# Designing an antibody Fv against a Bacteroidota ABM domain-containing protein

The target, an ABM domain-containing protein from Bacteroidota: MEKKVDTRGTVMAMATYKAKPGNEAALMQLVEKHLPALRELGLATDKTNYVAQAKDGTIIEVFEWTSTSAISAAHQHPAISAIWEKMILIGEFPPISTLAETQRPFPGFAMIG

The starting Fv, numbered sequentially along each chain: VH: DVQLKQSGPGLVQPSQSLSITCTVSGFELEYYNMHWVRQSPGKGLEWLGVIWFDGDTPYNAAFISRLTISKDNSKSQVFFKMNSLQANDTGIYYCGRADFILRSSYWGQGTSVTVSS VL: DIQMTQTTSSLSASLGDRVTISCRASQDISNKLNWYQQKPDGTVKLLIYYADNLASGVPSRFSGSGSGTDYSLTISNLEQEDIATYFCQQSYSLPLTFGGGTKLEIK

This is the structural model for those sequences.
């Protein structure tokens, strides 16, 4: 028996970006380009997004994919892949669970965007 | 079809400059990152630098003082210039498009460069 | 800089054989390990990216494995066209670095 949950079909994303040393500004510039690029392609909704920073400098970006298939489409789009290829070389994507704030209930992060 | 075609001189005198143009077709250069790599008998394959889609150009530290990478998106061309060549700069120089997320990579045909002693 | 080591510089095998080529990184590279094939005429082709993903258009007889610092390329059912030199390359951090290559010859 398959369990199903009725949802509105969009997907909340919680992306984390941590710069390798010396690349903090370059990574922030890429994060600032990321969601607008997805929205221009119709892959992310124009609803709410949040950009925040953990104490260790990790950037947290919360946004909404238009569907699960939009995630797959992003992986096949050259404009998105160019951004991600650079991010991979200048930064890291730590699991959000590794952030110190998440070791207590009700984690909070400073807003930056 | 994706193609990367390289031009430039094959014989260079010591202390002169090397210029290679990588002309691309089958894709819009502004959406891709372009790498330069050389292959030499003494040092094997060496990454020289990249020009990112947005124009930023990190270089290998060993070459940063004498290497310039630039591009013209409207002409579909990437330009490689390296100054002050010496005999140990002899090798084959490649431009390349790496798209690991897109599951592909394309290399130019290579430019054989000989620095006469 | 991350050093990439391919201890086997050349390898001979028969048609139909299974061969494995090894590559070691000087530090953990989080599976950001790519394999390239260079034919005798100098043309270079991506075979495997990010340790175990097959690149577009590459026959399934090629496969990659490994994690951390130790990676391998396996070629099953060796064919004449597989005569080439095989390079590993890390894409974890700049500068990108390559192994010294493993030249494969068919007996």
């Amino acid at each position: 028996m398959e369990k199903k949950v009725d949802t509105r079909g969009t997907v909340m994303a919680m992306a984390t970006y941590k710069a390798k040393p010396g690349n903090e500004a370059a990574l922030m510039q890429l994060v600032e380009k990321h969601l607008p690029a997805l929205r221009e392609l119709g892959l992310a909704t124009d609803k709410t997004n949040y950009v925040a920073q953990a104490k260790d400098g990790t950037i947290i970006e919360v946004f909404e994919w238009t569907s699960t298939s939009a995630i797959s489409a992003a992986h096949q789009h050259p404009a998105i892949s160019a951004i991600w290829e650079k991010m991979i070389l200048i930064g890291e994507f730590p699991p959000i669970s590794t952030l110190a704030e998440t070791q207590r209930p009700f984690p909070g992060f400073a807003m930056i965007g | 079809d994706v193609q990367l075609k390289q031009s430039g001189p094959g014989l260079v005198q010591p202390s002169q400059s090397l210029s290679i143009t990588c002309t691309v077709s089958g894709f819009e250069l502004e959406y891709y990152n372009m790498h330069w790599v050389r292959q030499s008998p003494g040092k094997g394959l060496e990454w020289l630098g990249v020009i990112w889609f947005d124009g930023d150009t990190p270089y290998n530290a060993a070459f940063i003082s004498r290497l310039t990478i630039s591009k013209d998106n409207s002409k579909s061309q990437v330009f490689f210039k390296m100054n002050s060549l010496q005999a140990n700069d002899t090798g084959i120089y490649y431009c390349g498009r790496a798209d690991f997320i897109l599951r592909s990579s394309y290399w130019g045909q290579g430019t054989s460069v000989t620095v006469s002693s | 800089d991350i050093q990439m080591t391919q201890t086997t510089s050349s390898l001979s095998a028969s048609l139909g054989d299974r061969v494995t080529i090894s590559c070691r990184a000087s530090q953990d590279i989080s599976n950001k390990l790519n394999w390239y094939q260079q034919k005798p005429d100098g043309t270079v082709k991506l075979l495997i990216y990010y340790a175990d993903n097959l690149a577009s258009g590459v026959p399934s007889r090629f496969s990659g494995s490994g994690s951390g610092t130790d990676y391998s390329l396996t070629i099953s059912n060796l064919e004449q066209e597989d005569i080439a030199t095989y390079f590993c390359q890390q894409s974890y951090s700049l500068p990108l670095t390559f192994g010294g290559g493993t030249k494969l010859e068919i007996k």

Every structure and outcome here comes from computed predictions, with no affinities measured.

## 1. Heavy D99N/light S93N

We begin with heavy D99 in CDR-H3, which grazes target E85, and light S93 in CDR-L3, which brushes target K20 and L89.

The mutant scores above the starting design, and both mutations carry forward. Heavy N99 hydrogen-bonds to target S81 and rests against E85, while light N93 hydrogen-bonds to target K20. Removing a negative charge beside a glutamate plausibly helps, but we cannot divide the credit.

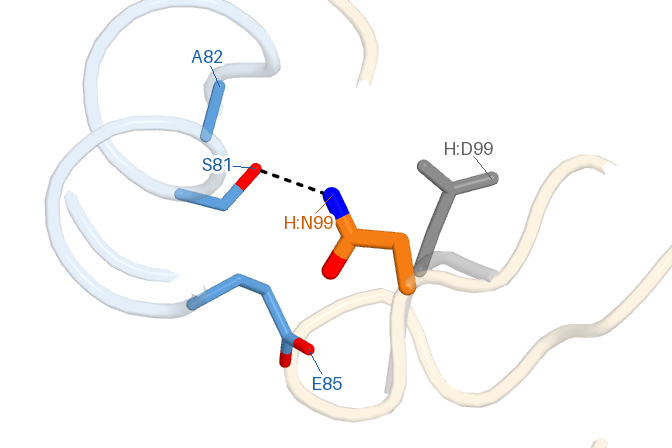
Heavy D99N near target S81, A82 and E85, with the old side chain gray, the new one orange and target residues blue. Throughout, dashed lines are the polar contacts of just the one model drawn; the text goes by what most predictions agree on, which may be fewer bonds.

## 2. Light S91W/N93Y

Staying in CDR-L3, light S91 only skims target L89, and light N93 holds that new bond to K20.

By the score, this pair is inferior to the best design so far. Light W91 reaches target I88, but light Y93 lies against K20 without hydrogen-bonding, and heavy F100 loses its backbone bond to target E85. The added bulk may unsettle these polar contacts.

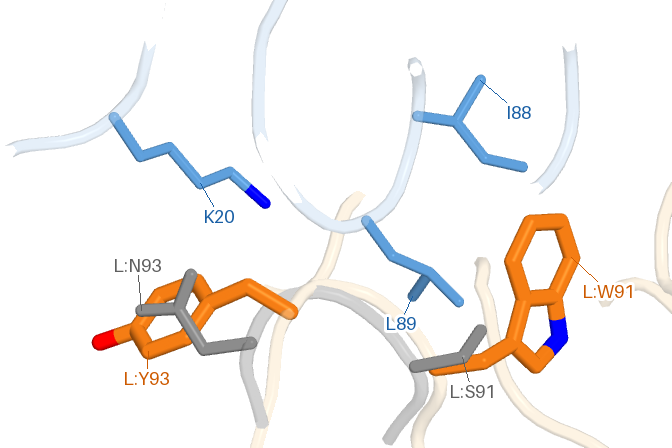
Light S91W/N93Y near target K20, I88 and L89.

## 3. Light Y50K/L96I

Next come two marginal contacts: light Y50 in CDR-L2 with target E85 and I88, and light L96 in CDR-L3 with target L89.

The result scores below the best design so far. Neither replacement keeps a lasting contact, so the lysine forms no salt bridge with E85. Heavy I101 also stops leaning on E85, suggesting that peripheral residues help support their neighbors.

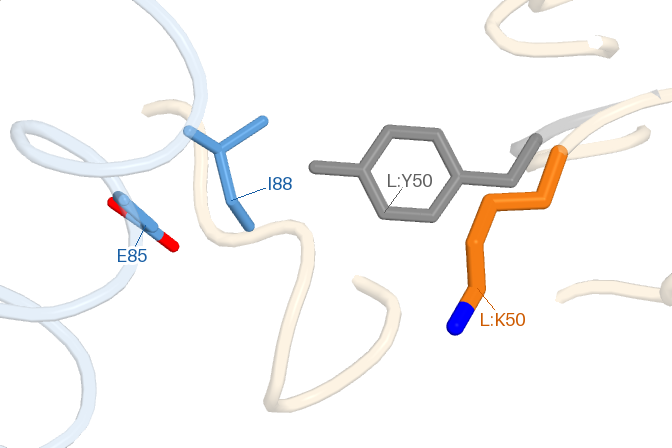
Light Y50K near target E85 and I88.

## 4. Heavy L102D/light N93Q

Heavy L102, in CDR-H3, sits against target Q76 and P78, while light N93 bonds to target K20.

Together these mutations score below the best design so far. The aspartate has no stable target contact, and the glutamine merely brushes K20 and L89. A short, charged group probably covers proline poorly, and the longer amide may be misplaced for bonding. Either could be responsible.

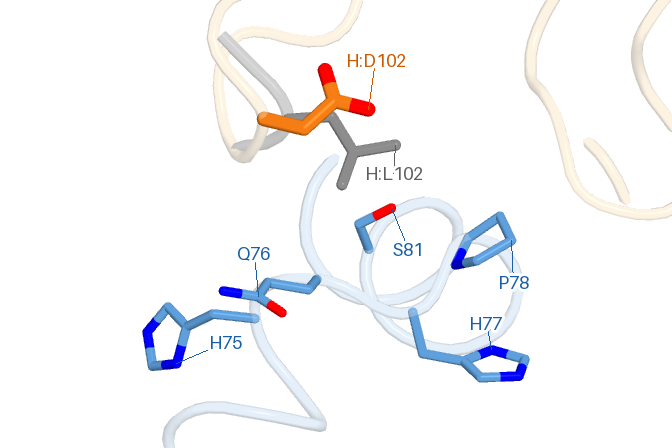
Heavy L102D near target H75, Q76, H77, P78 and S81.

## 5. Heavy F53Y/D54E

Now we turn to CDR-H2. Heavy F53 nestles against target L30, A82 and I83, and heavy D54 forms salt bridges with target K33 and K86.

This mutant scores far below the best design so far. No reliable binding mode is predicted, so we have no new contacts to read. A hydroxyl could be unwelcome in that hydrophobic patch, though the longer acid may contribute too.

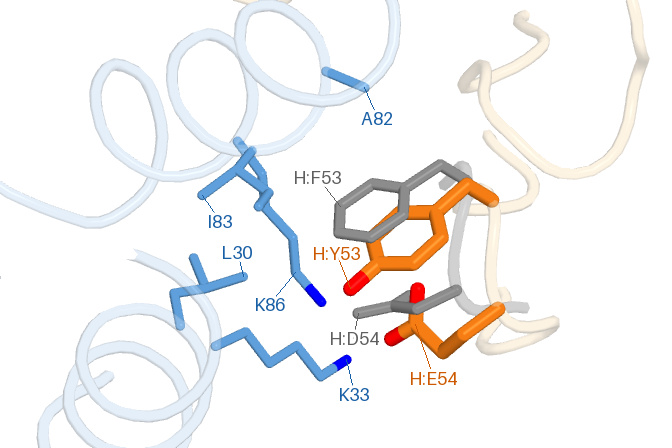
Heavy F53Y/D54E laid onto the earlier design's pose, near target L30, K33, A82, I83 and K86.

## 6. Heavy F53M

Here heavy F53 changes alone, offering target L30, A82 and I83 a flexible hydrophobic chain.

Methionine is far inferior by the score, and the complex cannot be placed with confidence. Hydrophobicity alone seems insufficient; the patch probably needs the flat, rigid phenyl ring.

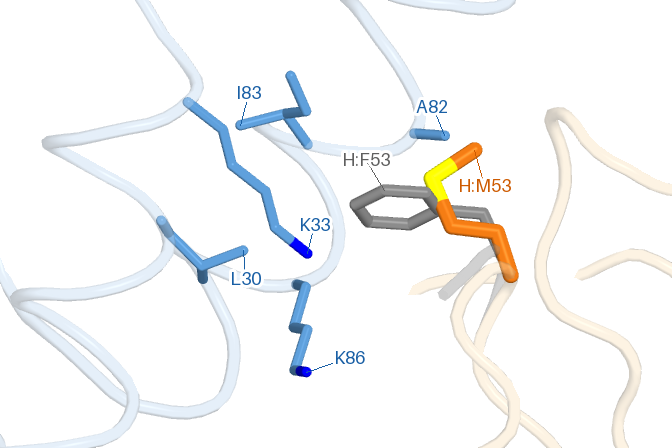
Heavy F53M laid onto the earlier design's pose, near target L30, K33, A82, I83 and K86.

## 7. Heavy I101L

Back in CDR-H3, heavy I101 lies against target H75, S81, W84 and E85, and its backbone hydrogen-bonds to E85.

Leucine scores below isoleucine. It gains target I88 but gives up H75 and the backbone bond. Branching close to the backbone may help isoleucine hold the loop in its bonding geometry.

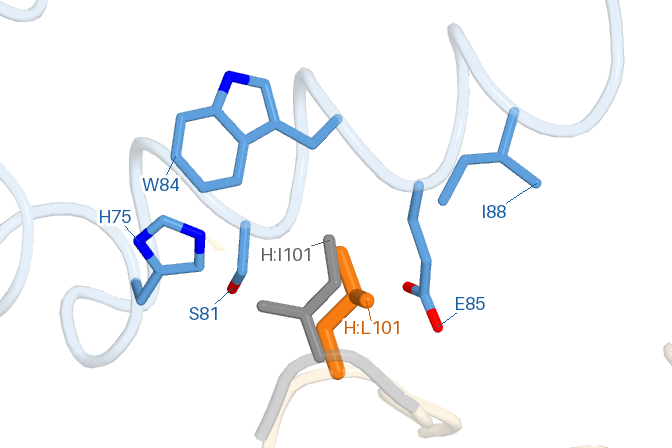
Heavy I101L near target H75, S81, W84, E85 and I88.

## 8. Heavy W52E/F53V

In CDR-H2, heavy W52 covers target K86 and L89, beside heavy F53 on target L30, A82 and I83.

Replacing both gives a mutant far inferior in score to the best design so far. Its placement is uncertain. Glutamate might in principle pair with K86, but losing both rings probably removes too much nonpolar surface.

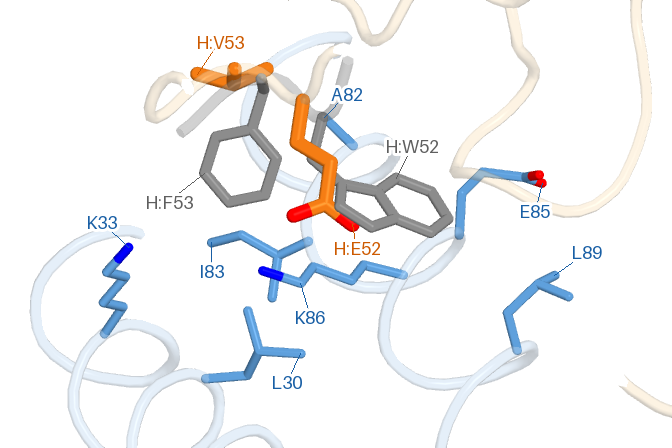
Heavy W52E/F53V laid onto the earlier design's pose, near target L30, K33, A82, I83, E85, K86 and L89.

## 9. Heavy L102R

We return to heavy L102, the leucine against target Q76 and P78.

With arginine there, the design scores below the best so far. The new side chain hydrogen-bonds to the Q76 backbone and touches target S81, but leaves P78. A polar bond apparently does not replace leucine's compact hydrophobic fit.

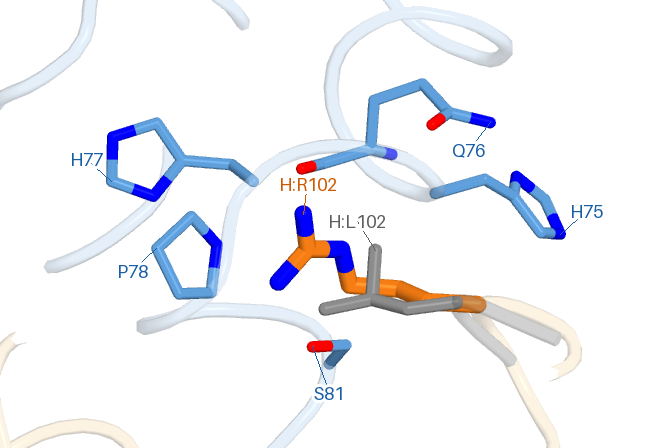
Heavy L102R near target H75, Q76, H77, P78 and S81.

## 10. Heavy I101R

Arginine now replaces heavy I101, which contacts target H75, S81, W84 and E85.

The score puts this mutant below the best design so far. Heavy R101 hydrogen-bonds to H75 and stays against S81 and W84, but forms no salt bridge with E85. As with leucine, the backbone bond to E85 disappears, a plausible shared cause.

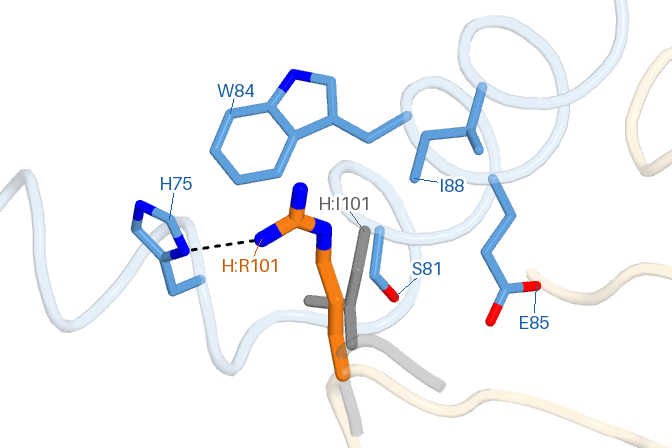
Heavy I101R near target H75, S81, W84, E85 and I88.

## 11. Heavy L102W

What happens when a large ring replaces heavy L102 against target Q76 and P78?

Tryptophan scores far below leucine. Yet it spreads over target Q76, H77, P78 and S81, hydrogen-bonding to S81 and the H75 backbone. Meanwhile heavy N99, F100 and I101 each lose an interaction with target E85. The ring may gain its contacts by displacing the rest of the loop.

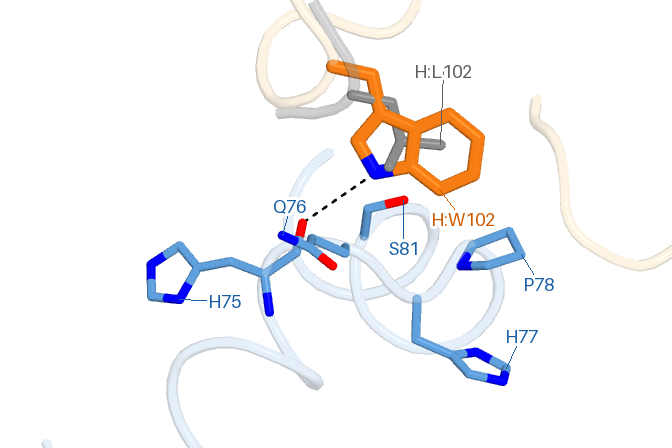
Heavy L102W near target H75, Q76, H77, P78 and S81.

## 12. Heavy D54E

This time heavy D54, paired with target K33 and K86, is lengthened on its own.

Glutamate is inferior by the score. The salt bridges survive, so the contacts do not explain the drop. It is smaller than in mutant 5, which suggests that F53Y added to the loss there.

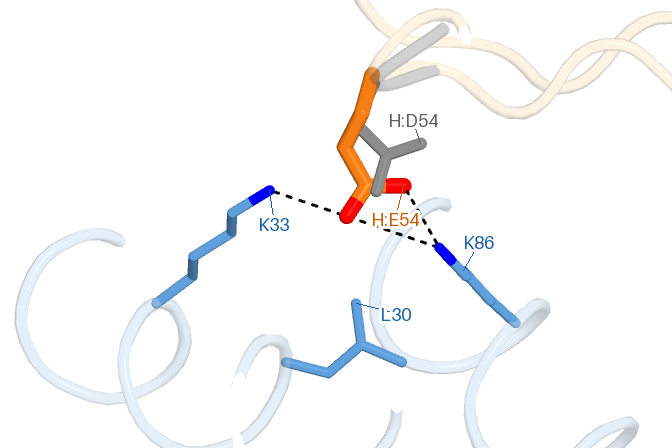
Heavy D54E near target L30, K33 and K86.

## 13. Heavy W52Y

Heavy W52, lying across target K86 and L89, becomes a smaller aromatic.

The mutant scores far below the best design so far, and its predicted docking is unreliable. Tryptophan's broad double ring may be needed to span both the lysine's hydrocarbon stem and the leucine.

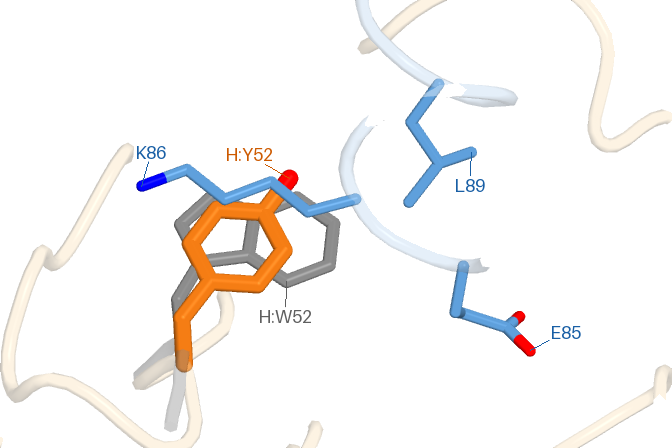
Heavy W52Y laid onto the earlier design's pose, near target E85, K86 and L89.

## 14. Heavy L102F/light L96S

Heavy L102 meets target Q76 and P78, whereas light L96 just grazes target L89.

This combination is far inferior by the score to the best design so far. No dependable arrangement emerges. Phenylalanine may crowd the loop, as tryptophan seemed to, but we cannot separate that from the loss of the light-chain leucine.

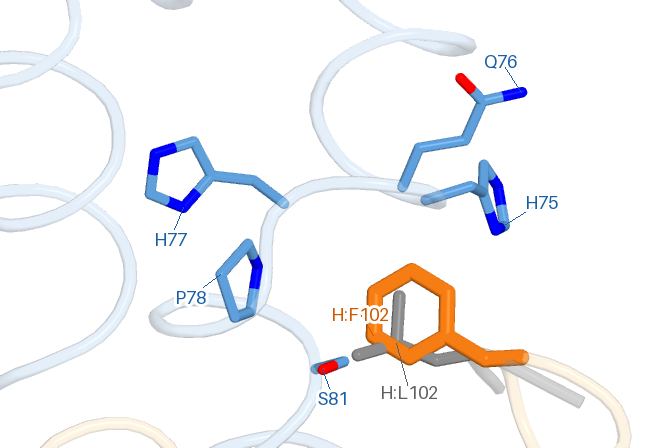
Heavy L102F laid onto the earlier design's pose, near target H75, Q76, H77, P78 and S81.

## 15. Heavy N33H/F100Y

Heavy N33 in CDR-H1 hydrogen-bonds to the backbone of target A82. In CDR-H3, the backbone of heavy F100 bonds to target E85.

The pair scores above the best design so far, and we keep both mutations. Those bonds persist, and heavy H33 now also rests against A82, although light Y92 loses its packing against target K20 and its bond to E92. Histidine may help by adding surface while preserving a bond, but neither mutation is tested alone.

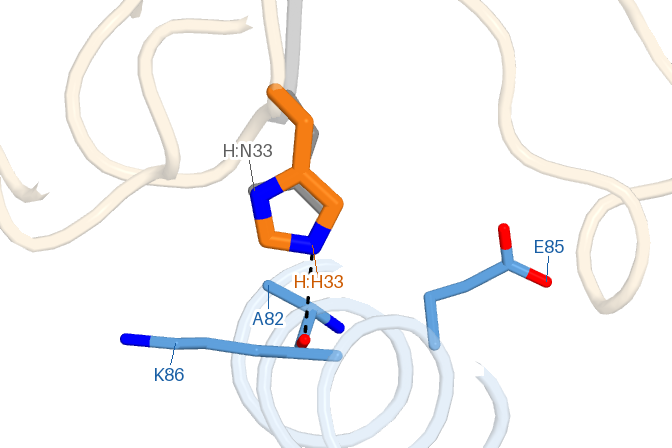
Heavy N33H near target A82, E85 and K86.

## 16. Heavy A98P

Heavy A98, at the base of CDR-H3, makes only a glancing contact with target E85.

Proline scores above the best design so far and is retained. It has no persistent target contact itself. Light Y92 recovers its interactions with target K20 and E92, while heavy L102 leaves P78. The effect is probably indirect, perhaps through stiffening the loop.

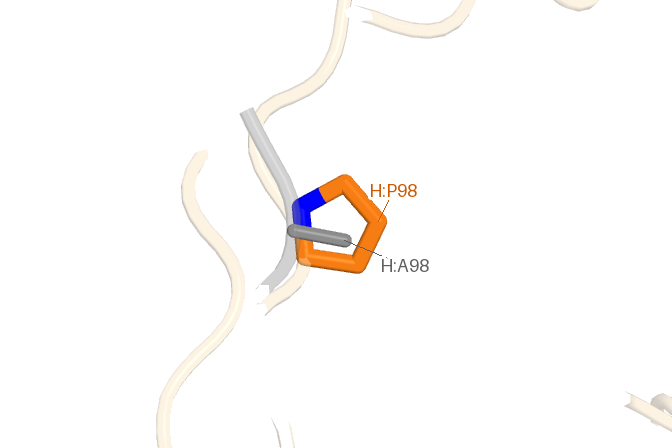
Heavy A98P, with no target residue close enough to be drawn.

## What the predictions favor

The overall best design carries heavy N33H/A98P/D99N/F100Y and light S93N. It scores far above the start, with a confidently predicted interface.

Its sequence: VH: DVQLKQSGPGLVQPSQSLSITCTVSGFELEYYHMHWVRQSPGKGLEWLGVIWFDGDTPYNAAFISRLTISKDNSKSQVFFKMNSLQANDTGIYYCGRPNYILRSSYWGQGTSVTVSS VL: DIQMTQTTSSLSASLGDRVTISCRASQDISNKLNWYQQKPDGTVKLLIYYADNLASGVPSRFSGSGSGTDYSLTISNLEQEDIATYFCQQSYNLPLTFGGGTKLEIK

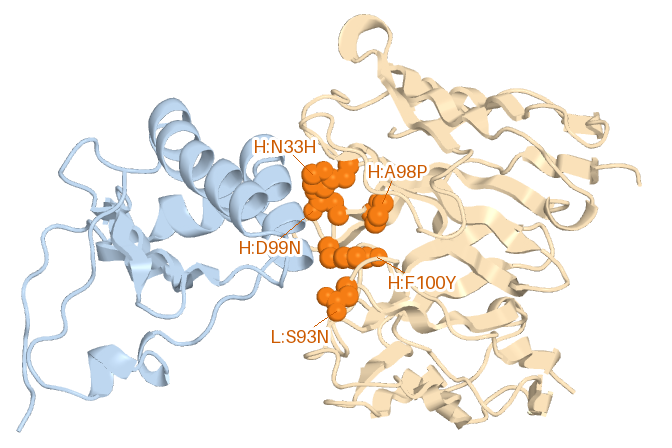
The final complex, with the target pale blue, the binder pale orange and side chains that differ from the start as orange spheres.

So what does this target want? In CDR-H2, the predictions favor phenylalanine at heavy 53 against target L30, A82 and I83, and tryptophan at heavy 52 across K86 and L89. Aspartate at heavy 54 pairs with target K33 and K86, and heavy D56 also engages K86.

In CDR-H3, they favor preserving the backbone bonds from heavy 100 and 101 to target E85, with isoleucine at 101, leucine at 102 and proline at 98. Around this core, heavy H33, heavy N99 and light N93 supply hydrogen bonds to target A82, S81 and K20, respectively, though each arrives as part of a pair.

The predictions argue against replacing the CDR-H2 aromatics, even conservatively, against charge at heavy 101 or 102, and against large rings at 102. Extra contacts appear to be a poor trade when they disturb the loop's hold on target E85.